The binder covers a largely helical face of an aryl-sulfate sulfotransferase from Alphaproteobacteria, possibly a single domain of that protein. The surface runs from a patch of hydrophobic side chains, through a short loop, to the C-terminal tail. The binder is a nanobody, numbered here sequentially along its chain. Everything said here about structure and binding comes from computational prediction, not from measurement.

Target sequence: MRKRSISIKGHRTSILLEPEFWTALDDAARRRGVSLPLLIAEIDQARMKSAPAPGLASALRVFALAELNPSGARLEP

Starting nanobody: QVQLQESGGGLVQPGGSLRLSCAASGRTISDLNVSWFRQAPGKEREFVAVARSGGRKPFYADSVQGRFTVSRDDAKNTVYLQMNSLKPEDTAVYYCAIINRTPSIDPSAYWGQGTQVTVSA

At the start, the nanobody's framework, CDR2 and CDR3 cover the target's F21, V62, F63, L65 and L68. CDR1 meets the loop at target N69, and several binder side chains gather around L75 in the tail. Each variant is built on the incumbent, the best design so far, and compared with it.

## Variant 1: positions 31 and 33

Two CDR1 mutations come together: D to F at position 31 and N to D at position 33. The old D31 rests against target A73, while N33 hydrogen-bonds to N69 and the backbone of L68.

The pair is predicted to be strongly deleterious, and no reliable pose emerges. An aspartate side chain cannot donate a hydrogen bond as asparagine does, which may matter here, but the bulky phenylalanine could also be responsible.

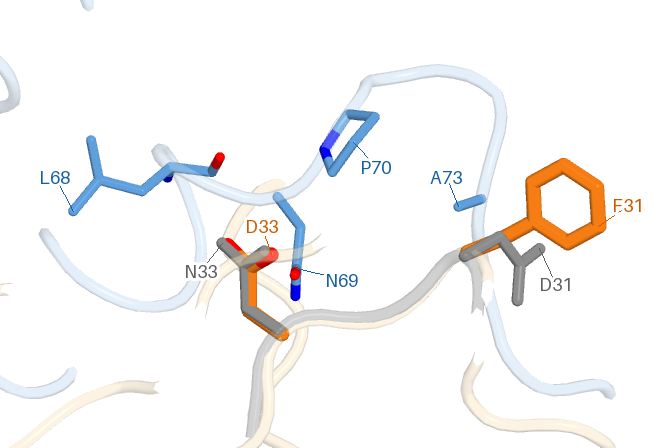
D to F at 31 and N to D at 33, overlaid on the incumbent's pose near target L68, N69, P70 and A73, with old side chains gray, new ones orange and target residues blue. Here and below, any dashes link polar atoms that lie close in one sampled model; the text follows the consensus of the predictions, so the two can differ.

## Variant 2: positions 59 and 100

The mutations are F to T at position 59 in CDR2 and N to S at position 100 in CDR3. F59 lies against target E20, F21 and L68, and N100 against L75.

This variant scores far below the incumbent, with no dependable placement on the target. Losing a large ring from a hydrophobic patch is a plausible cause, though the two changes cannot be separated.

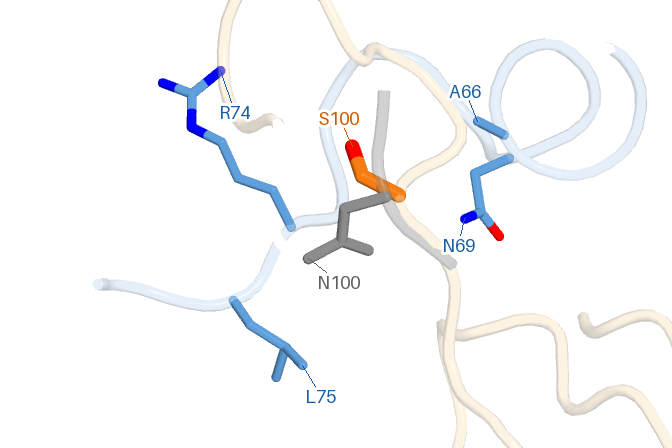
N to S at 100, overlaid on the incumbent's pose beside target A66, N69, R74 and L75.

## Variant 3: position 98

In CDR3, I98 touches target L75. The mutation is I to Y at position 98.

It is predicted to be neutral, so the incumbent stays. Tyrosine keeps L75, reaches N69 and R74, and hydrogen-bonds to the backbone of A73. Binder Y110 also gains a hydrogen bond, but binder N33 and E44 each lose one, so gains and losses may cancel.

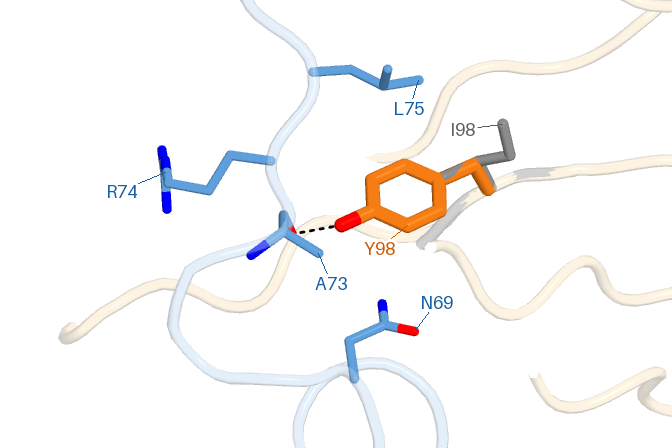
I to Y at 98, with target N69, A73, R74 and L75.

## Variant 4: positions 32 and 50

This variant combines L to M at position 32 in CDR1 with V to R at position 50 in CDR2. L32 contacts target A73 and L75, and V50 sits on L65.

By the model, it is far less likely to bind, and its pose is uncertain. Methionine is a mild replacement for leucine, so suspicion falls on placing a long, charged arginine against the hydrophobic L65, although neither mutation is tested alone.

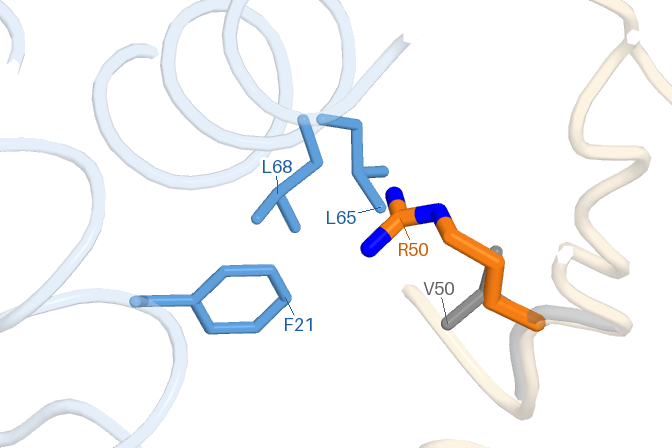
V to R at 50, overlaid on the incumbent's pose near target F21, L65 and L68.

## Variant 5: positions 32 and 100

Here the mutations are L to Y at position 32 and N to V at position 100. Both old residues touch target L75, and L32 also meets A73.

The pair is predicted to strengthen binding and becomes the incumbent. Y32 retains both of leucine's contacts and adds a hydrogen bond to the backbone of target R74. V100 only grazes A66, N69 and L75, and binder R101 loses its salt bridge to E67. A ring with a polar tip seems well suited to a tail that exposes both leucine and backbone, but the credit belongs to the pair.

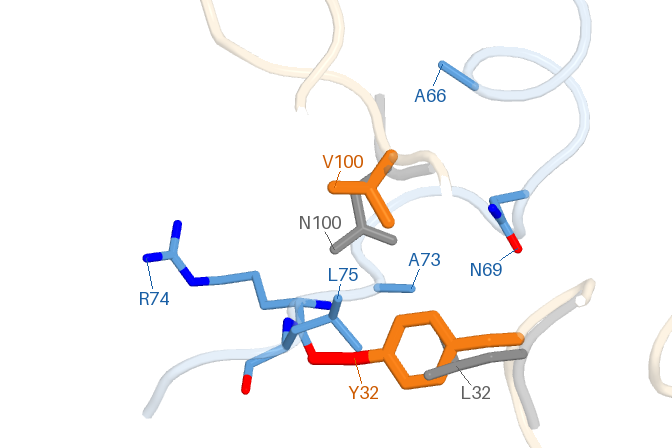
L to Y at 32 and N to V at 100, with target A66, N69, A73, R74 and L75.

## Variant 6: position 52

The mutation is R to G at position 52 in CDR2, where the arginine only brushes target L68.

This is predicted to be beneficial, and G52 is carried forward. Glycine makes no lasting contact with the target. Elsewhere, binder D31 gains a salt bridge to R74, while V50 loses its contact with L65. Removing a bulky, little-used side chain may let the neighboring loops settle differently. In this new incumbent, Y32 lies along target N69 to S71, and V100 meets S71 and G72.

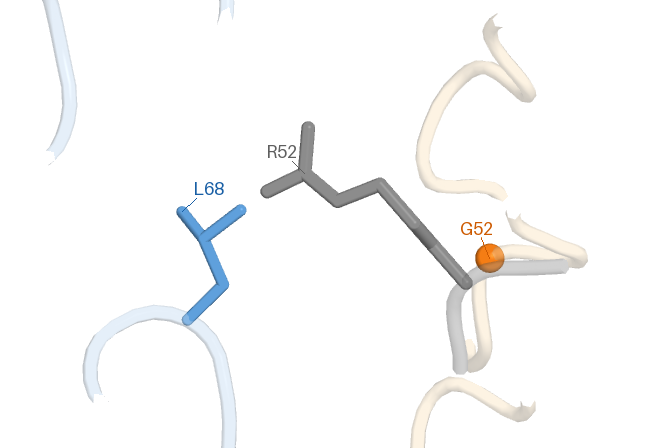
R to G at 52, beside target L68.

## Variant 7: position 35

S35, at the end of CDR1, makes only glancing contact with target L65. The mutation is S to D at position 35.

The variant scores far below the incumbent, and the model finds no convincing pose. Aspartate probably brings a charge into a sheltered spot beside leucine, where it would give up water without finding a partner. Even a residue with little contact can be tightly constrained.

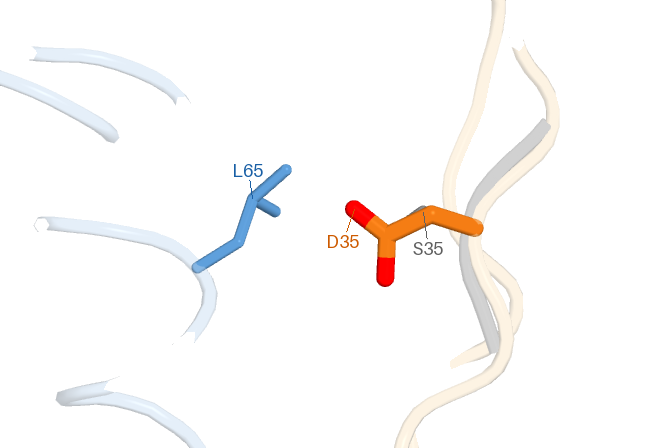
S to D at 35, overlaid on the incumbent's pose next to target L65.

## Variant 8: positions 31 and 32

The mutations are D to T at position 31 and Y to L at position 32. D31 forms the salt bridge with target R74. Y32 contacts N69, P70, S71 and L75, and hydrogen-bonds to the backbone of S71.

Together they are predicted to weaken binding. T31 just grazes P70, and L32 reaches only A73. Binder V2 and R27 also lose hydrogen bonds to the tail's backbone. The grip on the tail appears to loosen, through either mutation or both.

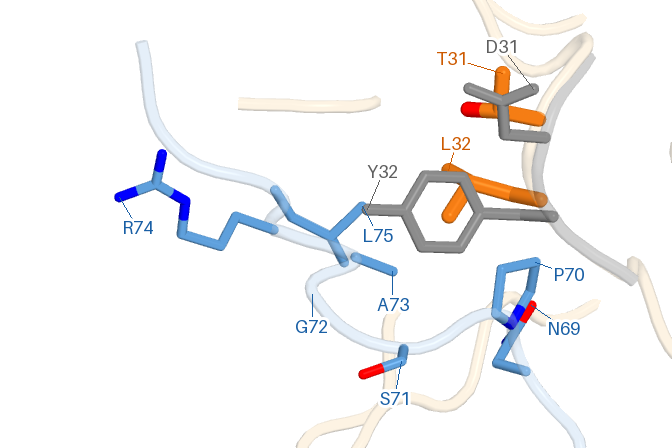
Y to L at 32 and D to T at 31, with target N69 through L75.

## Variant 9: positions 32 and 100

This variant carries Y to W at position 32 and V to P at position 100. Y32 spans the target's loop and L75, while V100 rests on S71 and G72.

It is less likely to bind, by the model. W32 keeps tyrosine's packing partners and adds R74, but lacks the hydrogen bond to S71. P100 touches G72 and L75. Binder R101 gains backbone hydrogen bonds, while V2 loses its own to L75. The missing hydroxyl or proline's rigid backbone could explain the decline.

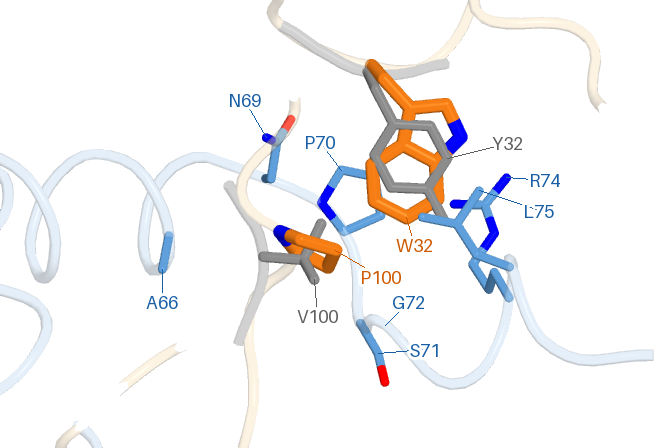
Y to W at 32 and V to P at 100, with target A66, N69 through G72, R74 and L75.

## Variant 10: positions 57 and 108

The mutations are K to R at position 57 in CDR2 and S to K at position 108 in CDR3. Neither old residue has a persistent target contact.

The variant scores above the incumbent and replaces it, carrying both mutations forward. R57 still makes no steady contact, and K108 barely reaches target E76. Binder Q1 loses its contact with P77, and binder R101 no longer sits near the like-charged target R31. More favorable electrostatics may contribute, but the contacts offer no clear explanation.

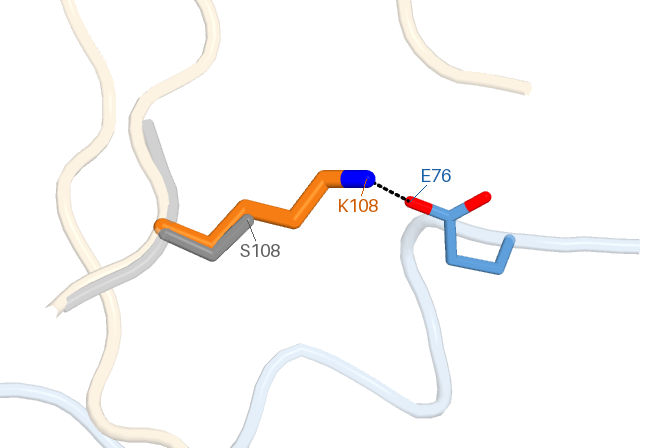
S to K at 108, near target E76.

## Variant 11: positions 59 and 101

Here F to W at position 59 accompanies R to K at position 101. F59 covers target E20, F21 and L68. R101 lies against A66 and P70 and hydrogen-bonds to the backbone of E67 and N69.

The predicted effect is neutral, and neither is kept. W59 holds the same patch and adds L65, which binder F47 gives up. K101 retains only A66. Either both changes are tolerated, or the larger ring makes up for the lost hydrogen bonds.

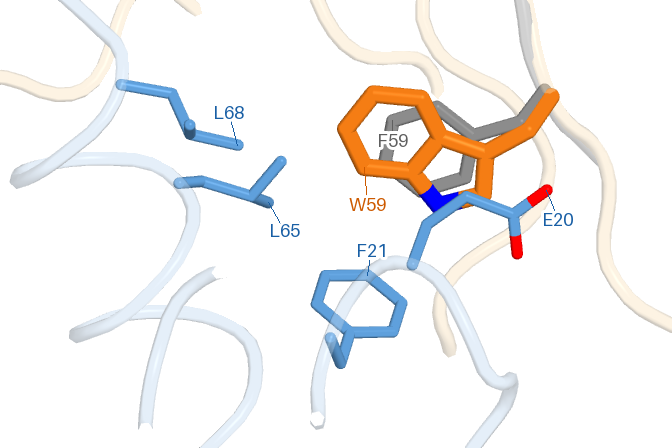
F to W at 59, with target E20, F21, L65 and L68.

## Variant 12: position 33

The mutation is N to R at position 33. The asparagine hydrogen-bonds to the backbone of target L68 and, through its own backbone, to N69.

The variant scores level with the incumbent, which stays. Arginine preserves both bonds and packs against L68, and binder V50 regains L65. The hydrogen bonds seem to matter more here than side-chain size.

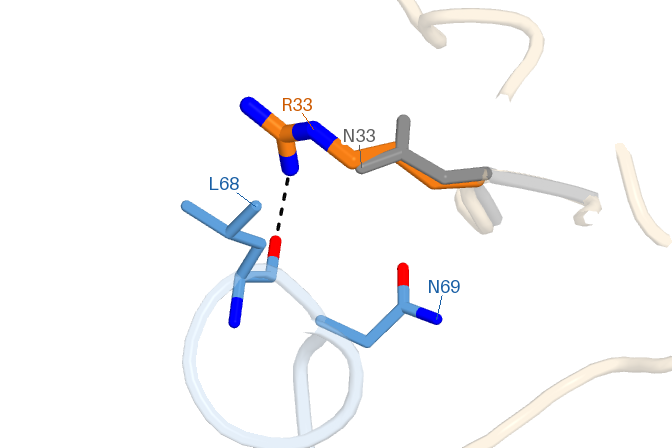
N to R at 33, with target L68 and N69.

## Variant 13: positions 27 and 33

Both mutations fall in CDR1: R to Y at position 27 and N to Q at position 33. R27 lies along target R74 and L75 and hydrogen-bonds to the backbone of E76, while N33 bonds to L68 and N69.

Predicted binding is essentially unchanged, and the incumbent remains. Q33 keeps both hydrogen bonds, as expected of another amide. Y27 packs against L75 and E76 without arginine's hydrogen bond, and binder F47 loses L65. Position 27 appears to allow more than one way of covering the tail.

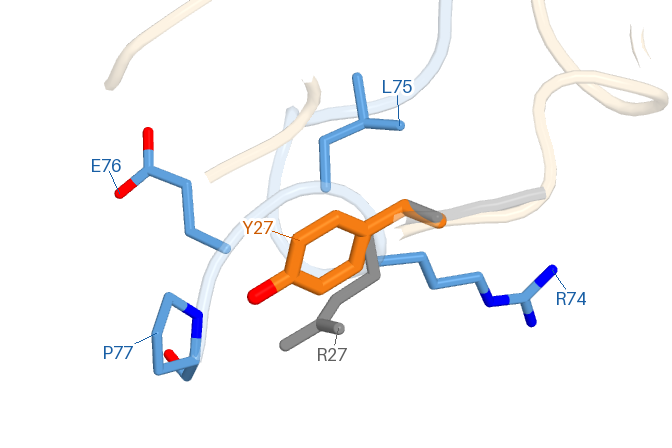
R to Y at 27, with target R74 through P77.

## Variant 14: position 110

Y110, at the end of CDR3, lies against target L75 and E76 and hydrogen-bonds to E76. The mutation is Y to K at position 110.

It is predicted to weaken binding sharply. Lysine still touches L75 but loses E76 despite their opposite charges. Binder V2 loses its backbone hydrogen bond to L75, and R27 stops packing against R74 and L75, although Y32 and V100 gain contacts. The tyrosine may hold the tail in place for its neighbors.

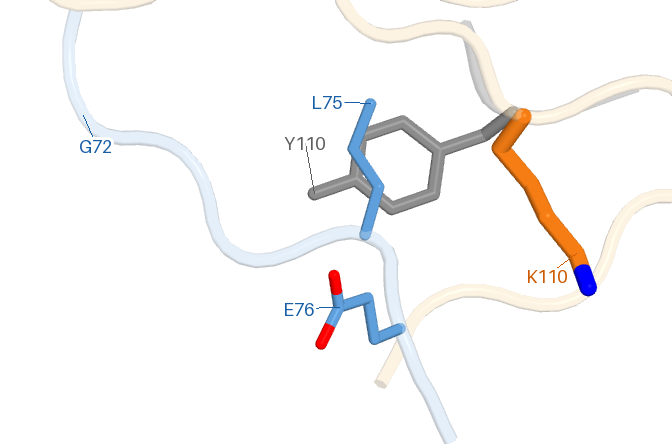
Y to K at 110, with target G72, L75 and E76.

## Variant 15: position 32

The mutation is Y to Q at position 32, where tyrosine covers target N69, P70, S71 and L75 and bonds to the S71 backbone.

This is predicted to be deleterious. Glutamine hydrogen-bonds to N69 and touches L75 but leaves P70 and S71. Despite new packing by binder N33, R56 and V100, the hydrogen bonds from V2 and R27 to the tail disappear. This single change shows that the model prefers tyrosine, probably because a flexible polar chain cannot replace its broad ring.

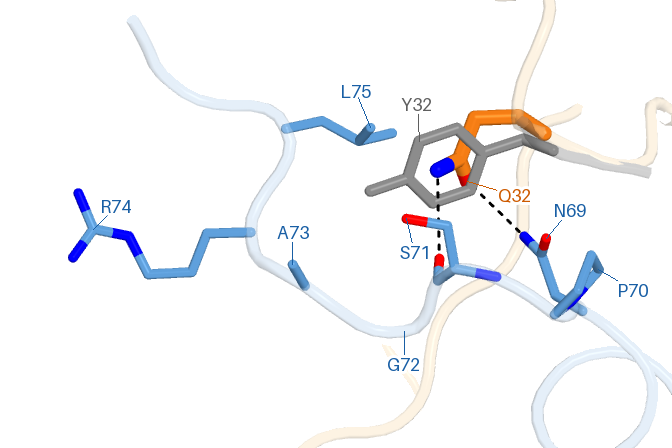
Y to Q at 32, with target N69 through L75.

## Variant 16: position 110

The mutation Y to F at position 110 removes the hydroxyl from a residue that contacts target L75 and E76 and hydrogen-bonds to the latter.

It is predicted to be neutral, and tyrosine stays. Phenylalanine keeps both packing contacts without the hydrogen bond, while binder Q1, R27 and R101 pick up interactions. Set beside the lysine result, this suggests that the ring is the important part.

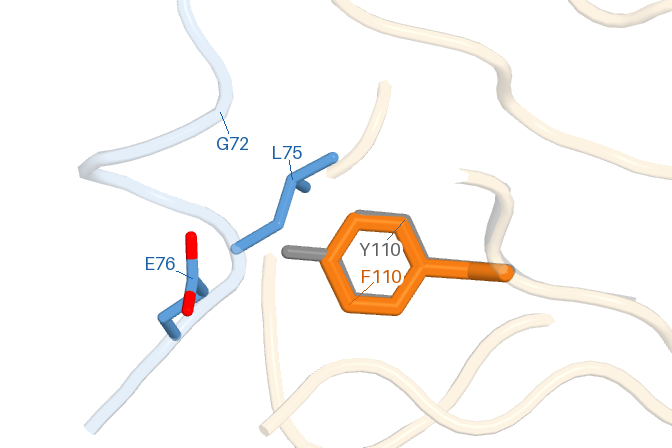
Y to F at 110, with target G72, L75 and E76.

## Variant 17: positions 59 and 105

The mutations are F to N at position 59 and I to Q at position 105. F59 covers target E20, F21 and L68, and I105 in CDR3 meets E42, I43 and F63.

By the model, this variant is far less likely to bind. The nanobody adopts a different pose, with N59 touching target M1 and hydrogen-bonding to E18, and Q105 making no stable contact. Two hydrophobic anchors have become polar at once, which plausibly explains the move, though their shares are unknown.

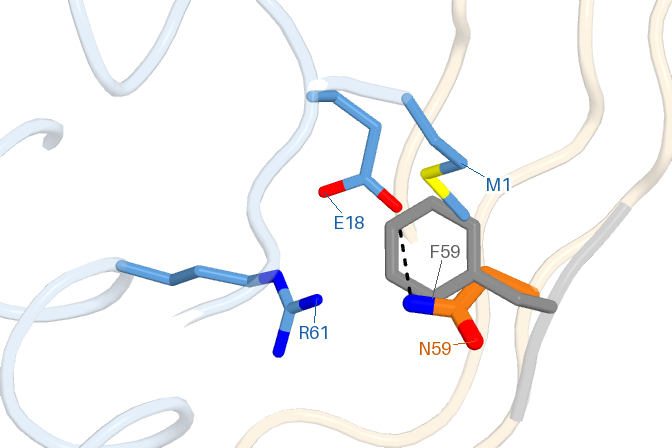
F to N at 59, with the incumbent overlaid on the new pose near target M1, E18 and R61.

## Variant 18: positions 33 and 110

This variant pairs N to K at position 33 with Y to P at position 110. N33 bonds to target L68 and N69, and Y110 covers L75 and E76.

It scores far below the incumbent and yields no trustworthy pose. Since position 33 accepts arginine, the likelier cause is proline, which removes the ring at 110 and constrains the backbone. That remains an inference from a double mutation.

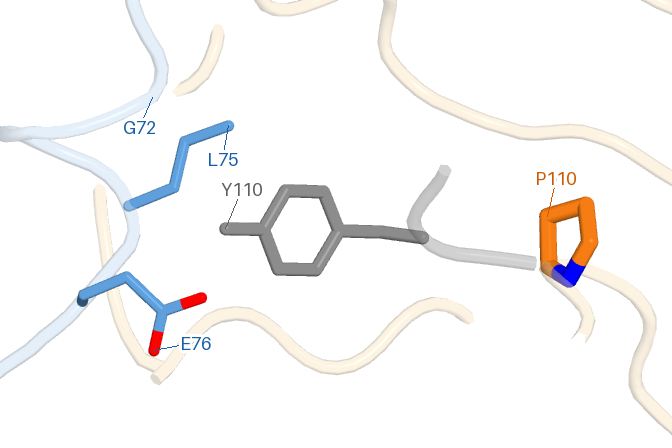
Y to P at 110, overlaid on the incumbent's pose near target G72, L75 and E76.

## The resulting design

The best design overall is variant 10, which scores far above the starting nanobody and has a confidently predicted interface. It carries L to Y at 32, R to G at 52, K to R at 57, N to V at 100 and S to K at 108.

Final nanobody: QVQLQESGGGLVQPGGSLRLSCAASGRTISDYNVSWFRQAPGKEREFVAVAGSGGRRPFYADSVQGRFTVSRDDAKNTVYLQMNSLKPEDTAVYYCAIIVRTPSIDPKAYWGQGTQVTVSA

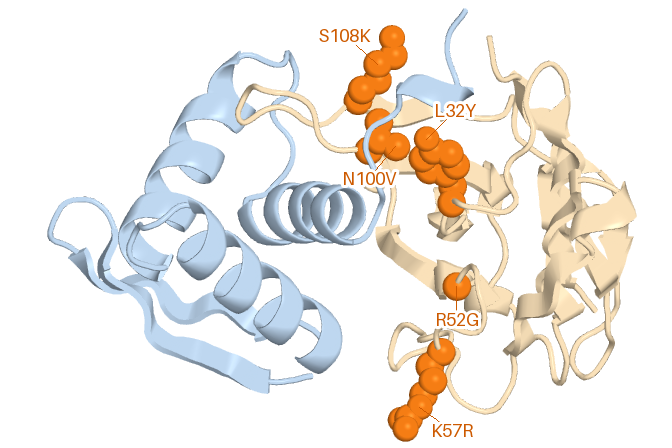
The final complex, with the target pale blue, the binder pale orange and side chains that differ from the start as orange spheres.

## What this target wants

On the helical face, the predictions favor hydrophobic cover. Binder F37, F47, I99 and P107 lie over the patch around target V62 and L65, with F59 on F21 and L68, and I105 on I43 and F63. Of these, only 59 and 105 are varied, always in paired mutations. Tryptophan appears acceptable at 59, while both variants with a polar residue there score far lower.

Along the loop and tail, the predictions favor tyrosine at binder position 32 and an aromatic ring, tyrosine or phenylalanine, at 110. These join V2, R27 and I98 around target L75. Position 33 accepts asparagine, glutamine or arginine, each bonding to the backbone of L68. Salt bridges from binder D31 to R74 and D106 to K49 add to the modelled interface, though neither is tested alone. Glycine is preferred to arginine at 52.

The clearest things to avoid, by the model, are aspartate at 35, lysine at 110 and glutamine at 32. Paired mutations also argue against arginine at 50 and proline at 110. Overall, the predictions favor keeping charge away from target L65, and holding the tail with aromatic rings and backbone hydrogen bonds.